The target is a pentapeptide repeat-containing protein from Nocardiopsis alba.

Target sequence: MLDDLEDRLFEPLTWPLDTEAREALQKYANLINGEKEGPESELGGFLDFRGADLRKFQLQWQFLWGADFSGVRLDGADLYKAELVEALLHGASLQGANLHKADMSVCEAQRASFAGANLLNTDLSESDLREADFKEAWAGGTLFFNSDLRGADFRKARFGTEKAGVWTDFSGAKIGGALFSGVQGTVLGPIDVGENSRSILDGLDLEKLFADQGAPEVRVRKLKKRMAADRHPQA

Starting minibinder: MLTPEELVEKYAEEFDEIYYNPGDYTALERAELTRELIEEVVEDGFTKEEAFVIMQHLYRGNREKLLAFLKRRAAR

Predicted starting complex, target first:
């Protein structure tokens, strides 16, 4: 792949149009790539990546709290164990990105694309994921606990299995209008499946809903203790 | 006035309380505590960007790089 030939940790293909965002991104890039810090660090803004093209960018282990990636191309980026709590991802593209063990809890990611992404053990708890695209994503062990997934597209996604020892946790999630055709694996409920009003399902009733939606291989389990996310990068 | 070494210990202790104890807080609670730590670093006289550099080193567990950063900053 041509993209594999450019091995810089933080070198976006395009830069934000906003001057403050470009300066902040440049200073962050200098620090991450091991370049000399300037004599003064006078960046005037929060981490704002809007307008950047970050495809295949290496962001593993990065602390990206509250960063604004709205509309950003992150396809194929490596976000392994990145900390993205409270990030803004409205309409961002993370197609095929590596989000294994990333912390994306409390994010705003409406209409973001995670198509084909590696979401193994990714924490998306308490996130706004309405109308997000998860087609063909690998979501084993993913935490969607208390997330808003109304209108999201999970067609052909892979959830966890009991054999693999990882489950996909939808407990407390809202999935009204979401698509699940072709999904397999084991999920945790209870889940609010209502489109216009709250409708909580679990157990066999929830399995029947998945079967009616073209996902007859989905199994619903109840875990006696909710799975904890692995959020400490050194542990 | 805390020394660079004392600041490393202060921030590392607070960071570890938030991130090392995953069962003690909900995701929303950890988000608020993390914001408070970032704000505390800024109140201690760092810019927002410097606070993120500090948090980055804490997140990676890189105390040696954090100390070096704080020593360079203190020398200015």
């Amino acid at each position: 792949m041509l993209d594999d030939l450019e091995d810089r940790l933080f070198e976006p293909l395009t830069w934000p149009l906003d001057t403050e965002a470009r300066e902040a991104l440049q200073k962050y890039a200098n620090l991450i790539n091991g370049e000399k810090e300037g004599p003064e660090s006078e960046l005037g803004g929060f981490l704002d990546f809007r307008g950047a093209d970050l495809r295949k960018f290496q962001l593993q282990w990065q602390f990206l709290w509250g960063a604004d990636f709205s509309g950003v191309r992150l396809d194929g980026a490596d976000l392994y164990k990145a900390e993205l709590v409270e990030a803004l991802l409205h309409g961002a593209s993370l197609q095929g990105a590596n989000l294994h063990k990333a912390d994306m809890s409390v994010c705003e990611a409406q209409r973001a694309s995670f198509a084909g992404a590696n979401l193994l053990n990714t924490d998306l708890s308490e996130s706004d994921l309405r109308e997000a695209d998860f087609k063909e994503a690998w979501a084993g062990g993913t935490l969607f606990f208390n997330s808003d997934l109304r209108g999201a597209d999970f067609r052909k996604a892979r959830f966890g299995t009991e054999k693999a020892g990882v489950w996909t946790d939808f407990s407390g999630a809202k999935i009204g209008g979401a698509l699940f055709s072709g999904v397999q694996g084991t999920v945790l409920g209870p889940i609010d499946v209502g489109e216009n009003s709250r409708s909580i399902l679990d157990g066999l009733d929830l399995e029947k809903l998945f079967a009616d939606q073209g996902a007859p291989e989905v199994r619903v389990r109840k875990l006696k203790k909710r799975m904890a996310a692995d959020r400490h990068p050194q542990a | 006035m805390l020394t660079p070494e004392e600041l490393v210990e202060k921030y590392a202790e607070e960071f570890d309380e938030i991130y090392y104890n995953p069962g003690d807080y909900t995701a929303l609670e950890r988000a608020e505590l993390t914001r408070e730590l970032i704000e505390e670093v800024v109140e201690d006289g760092f810019t927002k960007e410097e606070a993120f550099v500090i948090m980055q080193h804490l997140y990676r567990g890189n105390r040696e790089k954090l100390l070096a950063f704080l020593k360079r900053r203190a020398a200015r």

All structures and binding effects described here were predicted by computer, not measured in a laboratory.

## Variant 1: G61T

The binder's G61, in the loop after helix 3, only grazed the target's Q234. With G61T, the binder was a weaker predicted hit than the starting design, which remained the template for further mutations. The variant could not be placed confidently on the target. Glycine allows backbone angles that branched threonine resists, so the loop may need that freedom.

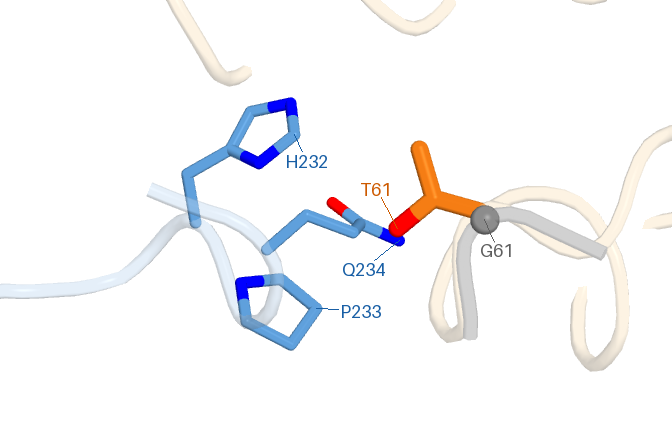
G61T laid onto the starting design's pose near target H232, P233 and Q234, with the old side chain gray, the new one orange and target residues blue. The close-ups each come from a single predicted structure, whose polar contacts are dashed; the text follows the consensus of the predictions, so the two can differ.

## Variant 2: R60Q

On binder helix 3, R60 lay against target W61 and hydrogen-bonded through its backbone to target Q234. When R60Q was introduced, predicted binding improved, and this variant became the template.

Q60 exchanged those contacts for a hydrogen bond to the backbone of target W61, while the backbone of binder L28 gained one to target E126. A shorter, neutral amide may fit this spot more easily than arginine.

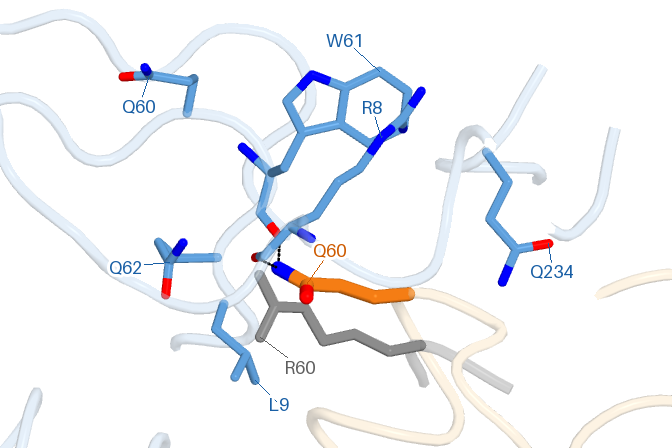
R60Q with target L9, W61, Q62 and Q234.

## Variant 3: Y59F

Y59, also on binder helix 3, nestled against target W61, Q62, F63, E83 and P233 and hydrogen-bonded to the backbone of K81. In models of the complex, the Y59F variant bound less favorably than the template and was dropped.

F59 still touched F63, E83 and P233 but lost the other contacts. The binder shifted, and its Y19 lost a hydrogen bond to target E83. Phenylalanine is tyrosine without the hydroxyl, which suggests that this polar group helped hold the ring in place.

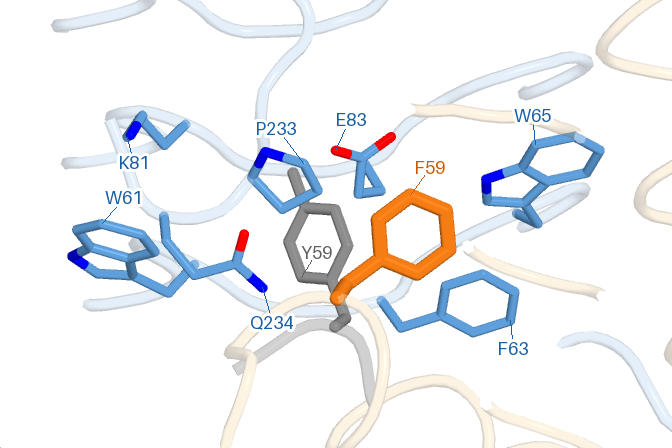
Y59F with target W61, F63, K81, E83 and P233.

## Variant 4: Y59H

Y59H put a smaller, polar ring in place of the same binder tyrosine, with its aromatic packing and its bond to target K81. This variant probably bound far worse, going by the prediction, so the template kept Y59.

No reliable pose emerged. Histidine can form hydrogen bonds but has a shorter reach, which may have mattered in this version of the binder.

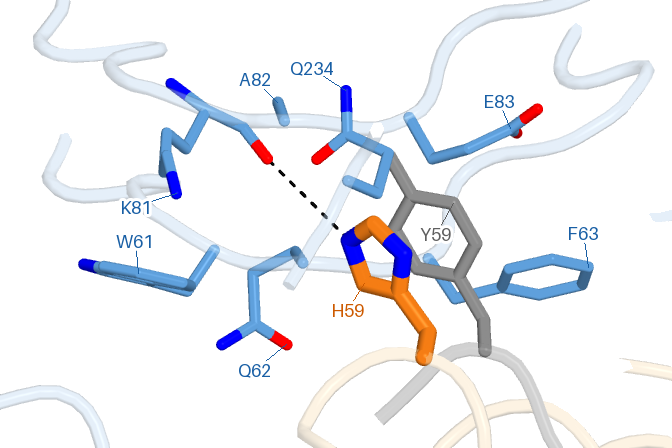
Y59H with target W61, F63, K81 and E83.

## Variant 5: R35F

On binder helix 2, R35 rested on target W65 and formed a salt bridge with E86. Given R35F, the binder was expected to bind far worse, and the mutation was discarded.

The position of this variant on the target was also uncertain. Arginine can lie along a tryptophan ring while pairing its charged tip with a carboxylate. Phenylalanine can only supply the packing, a plausible reason for the loss.

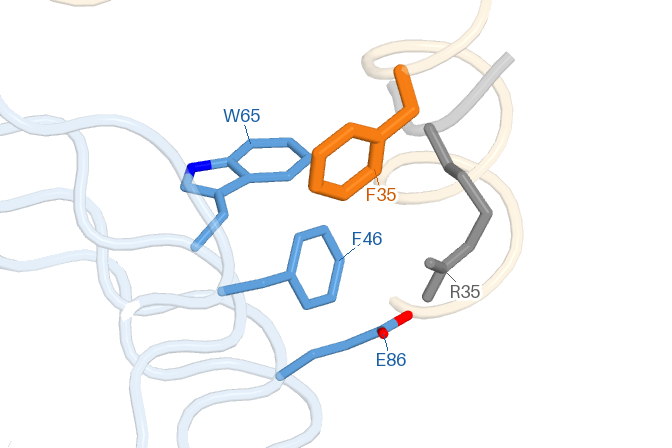
R35F with target F46, W65 and E86.

## Variant 6: H57Y

H57, on binder helix 3, had no consistent contact with the target. The H57Y variant was predicted to bind more tightly than the template and took its place.

Y57 hydrogen-bonded to the backbone of target I32, although the bond between binder L28 and target E126 disappeared. Tyrosine's longer reach may have helped at this edge of the interface.

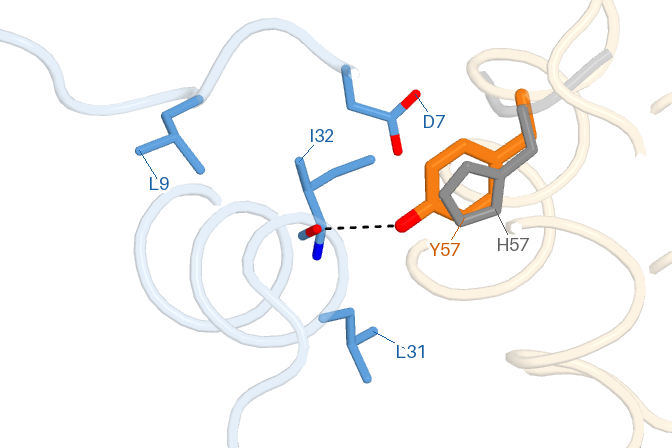
H57Y with target L9, L31 and I32.

## Variant 7: K48L

K48, near the start of binder helix 3, leaned on target F46. The binder with K48L was a stronger predicted hit and became the template.

L48 touched the same phenylalanine, while binder Y57 lost its bond to target I32. With no new contact to explain the gain, the likely reason is chemical: leucine can cover a hydrophobic surface without bringing a charge along.

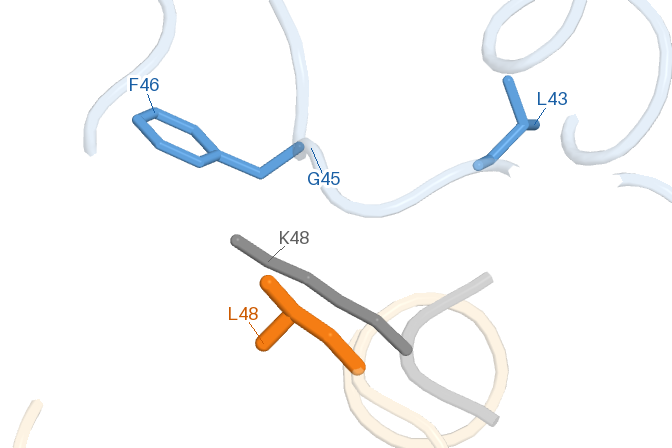
K48L with target L43, G45 and F46.

## Variant 8: D24K

D24 sat in the loop between binder helices 1 and 2, with no lasting hold on the target. When D24K was introduced, predicted binding held about steady, and the template stayed as it was.

The pose moved, but K24 found no regular partner either. Reversing a charge this far from the target seemed to matter little.

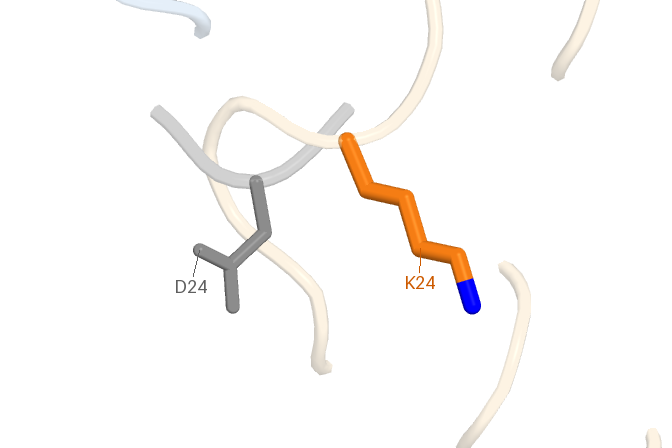
D24K, with no target residue near enough to be drawn.

## Variant 9: Y57K

By now, Y57 on binder helix 3 no longer touched the target consistently. In the modelled complex, the Y57K variant bound less favorably, so tyrosine stayed.

K57 made no stable contact, and binder Y20 gained a hydrogen bond to target H232. The contacts do not explain the decline, though tyrosine had now outperformed both histidine and lysine here.

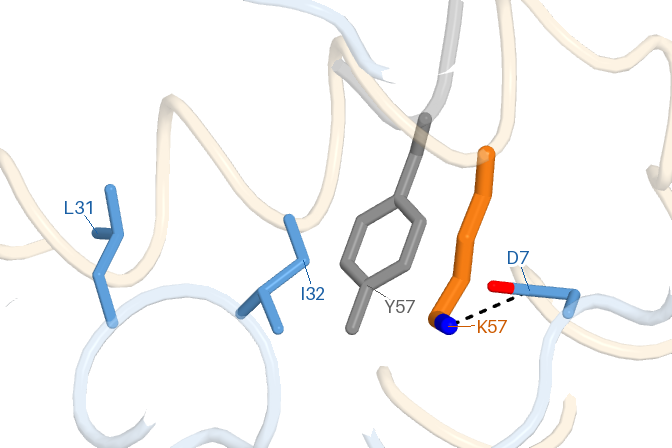
Y57K with target D7, L31 and I32.

## Variant 10: Y19K, L28R, Y59H and A68E

These mutations touched every binder helix. Y19 on helix 1 hydrogen-bonded to target E83, and L28 on helix 2 lay against target V106 and E126. Y59 packed against target W61, F63, A82 and E83 and bonded to the K81 backbone, while A68 on helix 4 had no regular contact. The combined variant probably bound better, according to the prediction, and all four mutations entered the template.

In a shifted pose, K19 formed salt bridges with target E83 and D103. R28 preserved leucine's packing and added a salt bridge to E126. H59 kept tyrosine's contacts except A82, and E68 had no steady partner.

Matching positive side chains to an acidic surface is a plausible explanation, but no single mutation can be credited. Y59H had fared far worse alone on an earlier template, so its effect apparently depended on its surroundings.

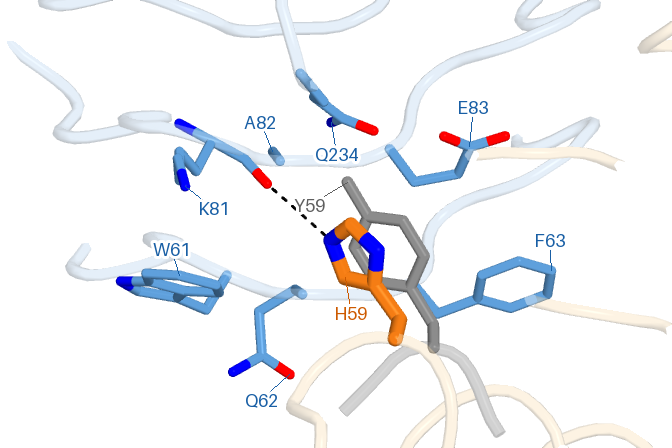
Y59H with target W61, F63, K81, A82 and E83.

## Variant 11: I18T

I18, on binder helix 1, made no sustained contact with the target. With I18T, the binder was expected to bind worse, and the mutation was left behind.

T18 also stayed clear, while binder R28 gained a backbone hydrogen bond to target E126 and binder Y57 met target L9. Those gains do not account for the result. A smaller, more polar residue may have loosened the binder's own core.

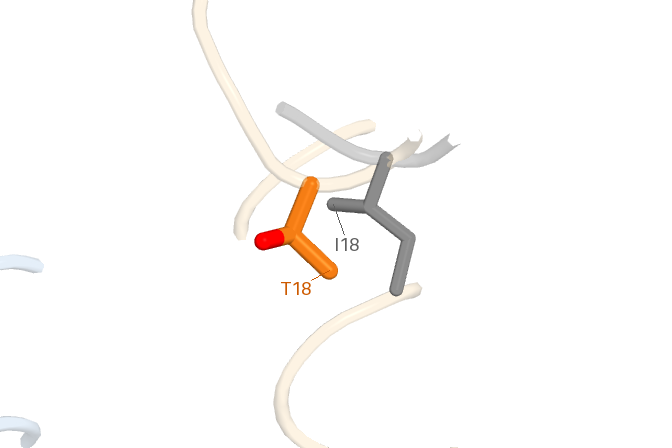
I18T, with no target residue close enough to show.

## Variant 12: Q56K

Q56, in the middle of binder helix 3, fitted against target I32, Q62 and F63 and hydrogen-bonded to the backbones of W61 and F63. The Q56K variant was predicted to bind far less tightly and was set aside.

K56 lay against target E40 and S41 instead. The binder shifted, its R35 and I38 came off target W65, and its F52 left target L47. Glutamine's amide can both donate and accept hydrogen bonds, whereas lysine's tip only donates, so lysine probably could not satisfy this stretch of backbone.

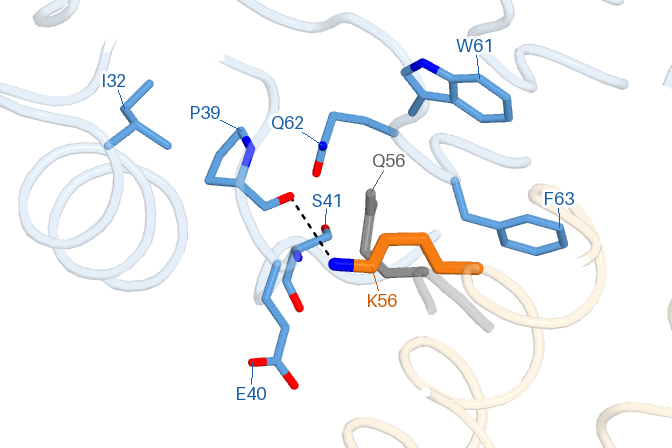
Q56K with target E40, S41, W61, Q62 and F63.

## Variant 13: A27K

A27, at the start of binder helix 2, touched target E126 and hydrogen-bonded to it through its own backbone. The A27K binder was a weaker predicted hit, so the template kept alanine.

K27 retained those contacts, reached target S105 and S125, and formed a salt bridge with D123. However, binder R30 lost its own bridge to D123, and binder H59 came off target W61. The lysine seems to have taken over an existing partner, so its charge added little.

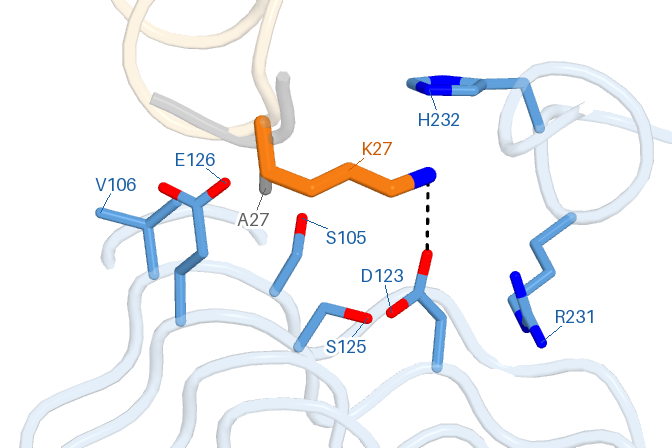
A27K with target S105, D123, S125 and E126.

## Variant 14: K19Y, D24K, R30K and L48K

In the template, binder K19 paired with target E83 and D103, and binder R30, on helix 2, paired with D123. Binder L48 covered target L43 and F46, while D24 had no steady contact. When these four mutations were introduced, predicted binding declined sharply, and none was kept.

Y19 packed against and hydrogen-bonded to E83 but made no salt bridges. K30 switched to D103, K48 touched only L43, and K24 remained unengaged. As the pose shifted, binder I38 lost target F63 and binder H59 lost target W61. Poorer charge pairing and hydrophobic packing could both have contributed, but the effects cannot be separated.

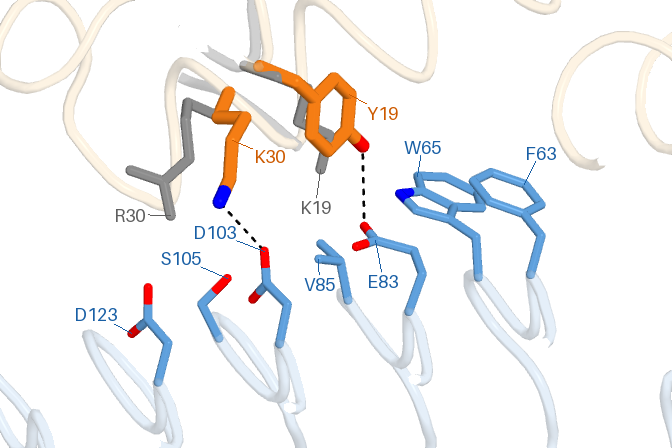
R30K and K19Y with target E83, D103 and D123.

## Variant 15: Q60Y

Binder Q60 now only brushed target L5, W61 and Q62. In models of the complex, the Q60Y variant bound less favorably, and glutamine was retained.

Y60 packed against target L9 and W61, so the contacts alone do not explain the loss. Arginine and tyrosine both packed on W61 and both trailed glutamine, hinting that bulk is unwelcome here.

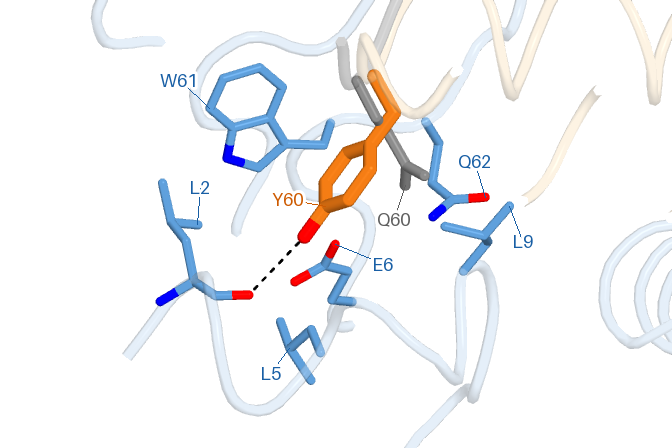
Q60Y with target L5, L9, W61 and Q62.

## Variant 16: F52I

F52, on binder helix 3, sat in a hydrophobic patch formed by target F46, L47, F63 and W65. The prediction was that the F52I variant probably bound far worse, and the template was unchanged.

I52 reached only F46 and F63. Further along the helix, binder Q56 lost its hydrogen bond to target W61, and H59 lost its packing there. Isoleucine is hydrophobic too, but it apparently lacked the broad, flat surface needed to fill the patch.

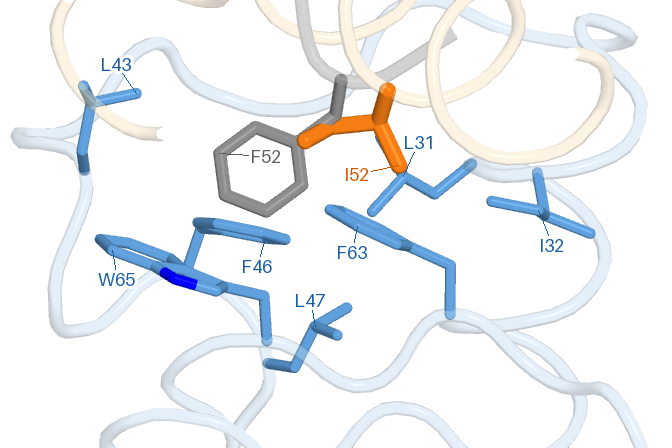
F52I with target F46, L47, F63 and W65.

## What this target wants

The best design was variant 10, carrying Y19K, L28R, K48L, H57Y, Y59H, R60Q and A68E. It was predicted to bind far better than the starting design, with a confidently modelled interface.

Final sequence: MLTPEELVEKYAEEFDEIKYNPGDYTARERAELTRELIEEVVEDGFTLEEAFVIMQYLHQGNREKLLEFLKRRAAR

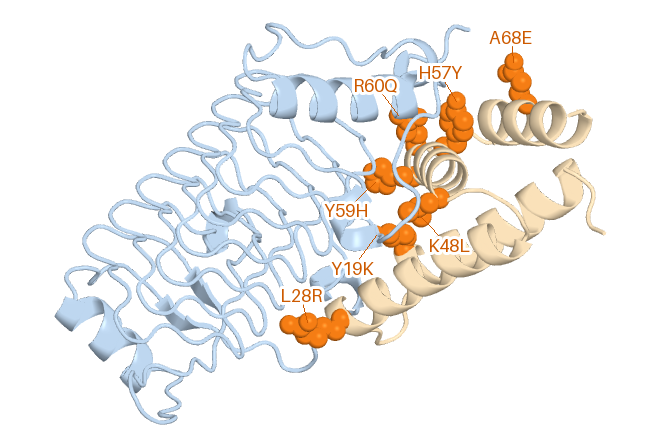
The final complex, with the target pale blue, the binder pale orange and side chains that differ from the start as orange spheres.

The predictions favor a hydrophobic center on the target's F46, F63 and W65. On the binder, that means a large aromatic at 52 and leucine at 48, supported by T34, I38 and M55. Beside them, they favor glutamine at 56 and a ring that can hydrogen-bond at 59, both engaging the target's backbone. Tyrosine served at 59 early on, while histidine worked only alongside other mutations.

Around that center, the predictions favor positive side chains with their own acidic partners. Binder R35 paired with target E86, K19 with E83 and D103, R28 with E126, and R30 with D123. Of these, only R35 was tested by itself.

They also favor keeping the binder's I18, Y57, Q60 and G61, although these made little steady contact with the target. The changes to avoid are shrinking F52, putting lysine at 56, removing hydrogen bonding at 59 or the charge at 35, adding bulk at 60, and adding a lysine at 27 that competes for an acid already paired.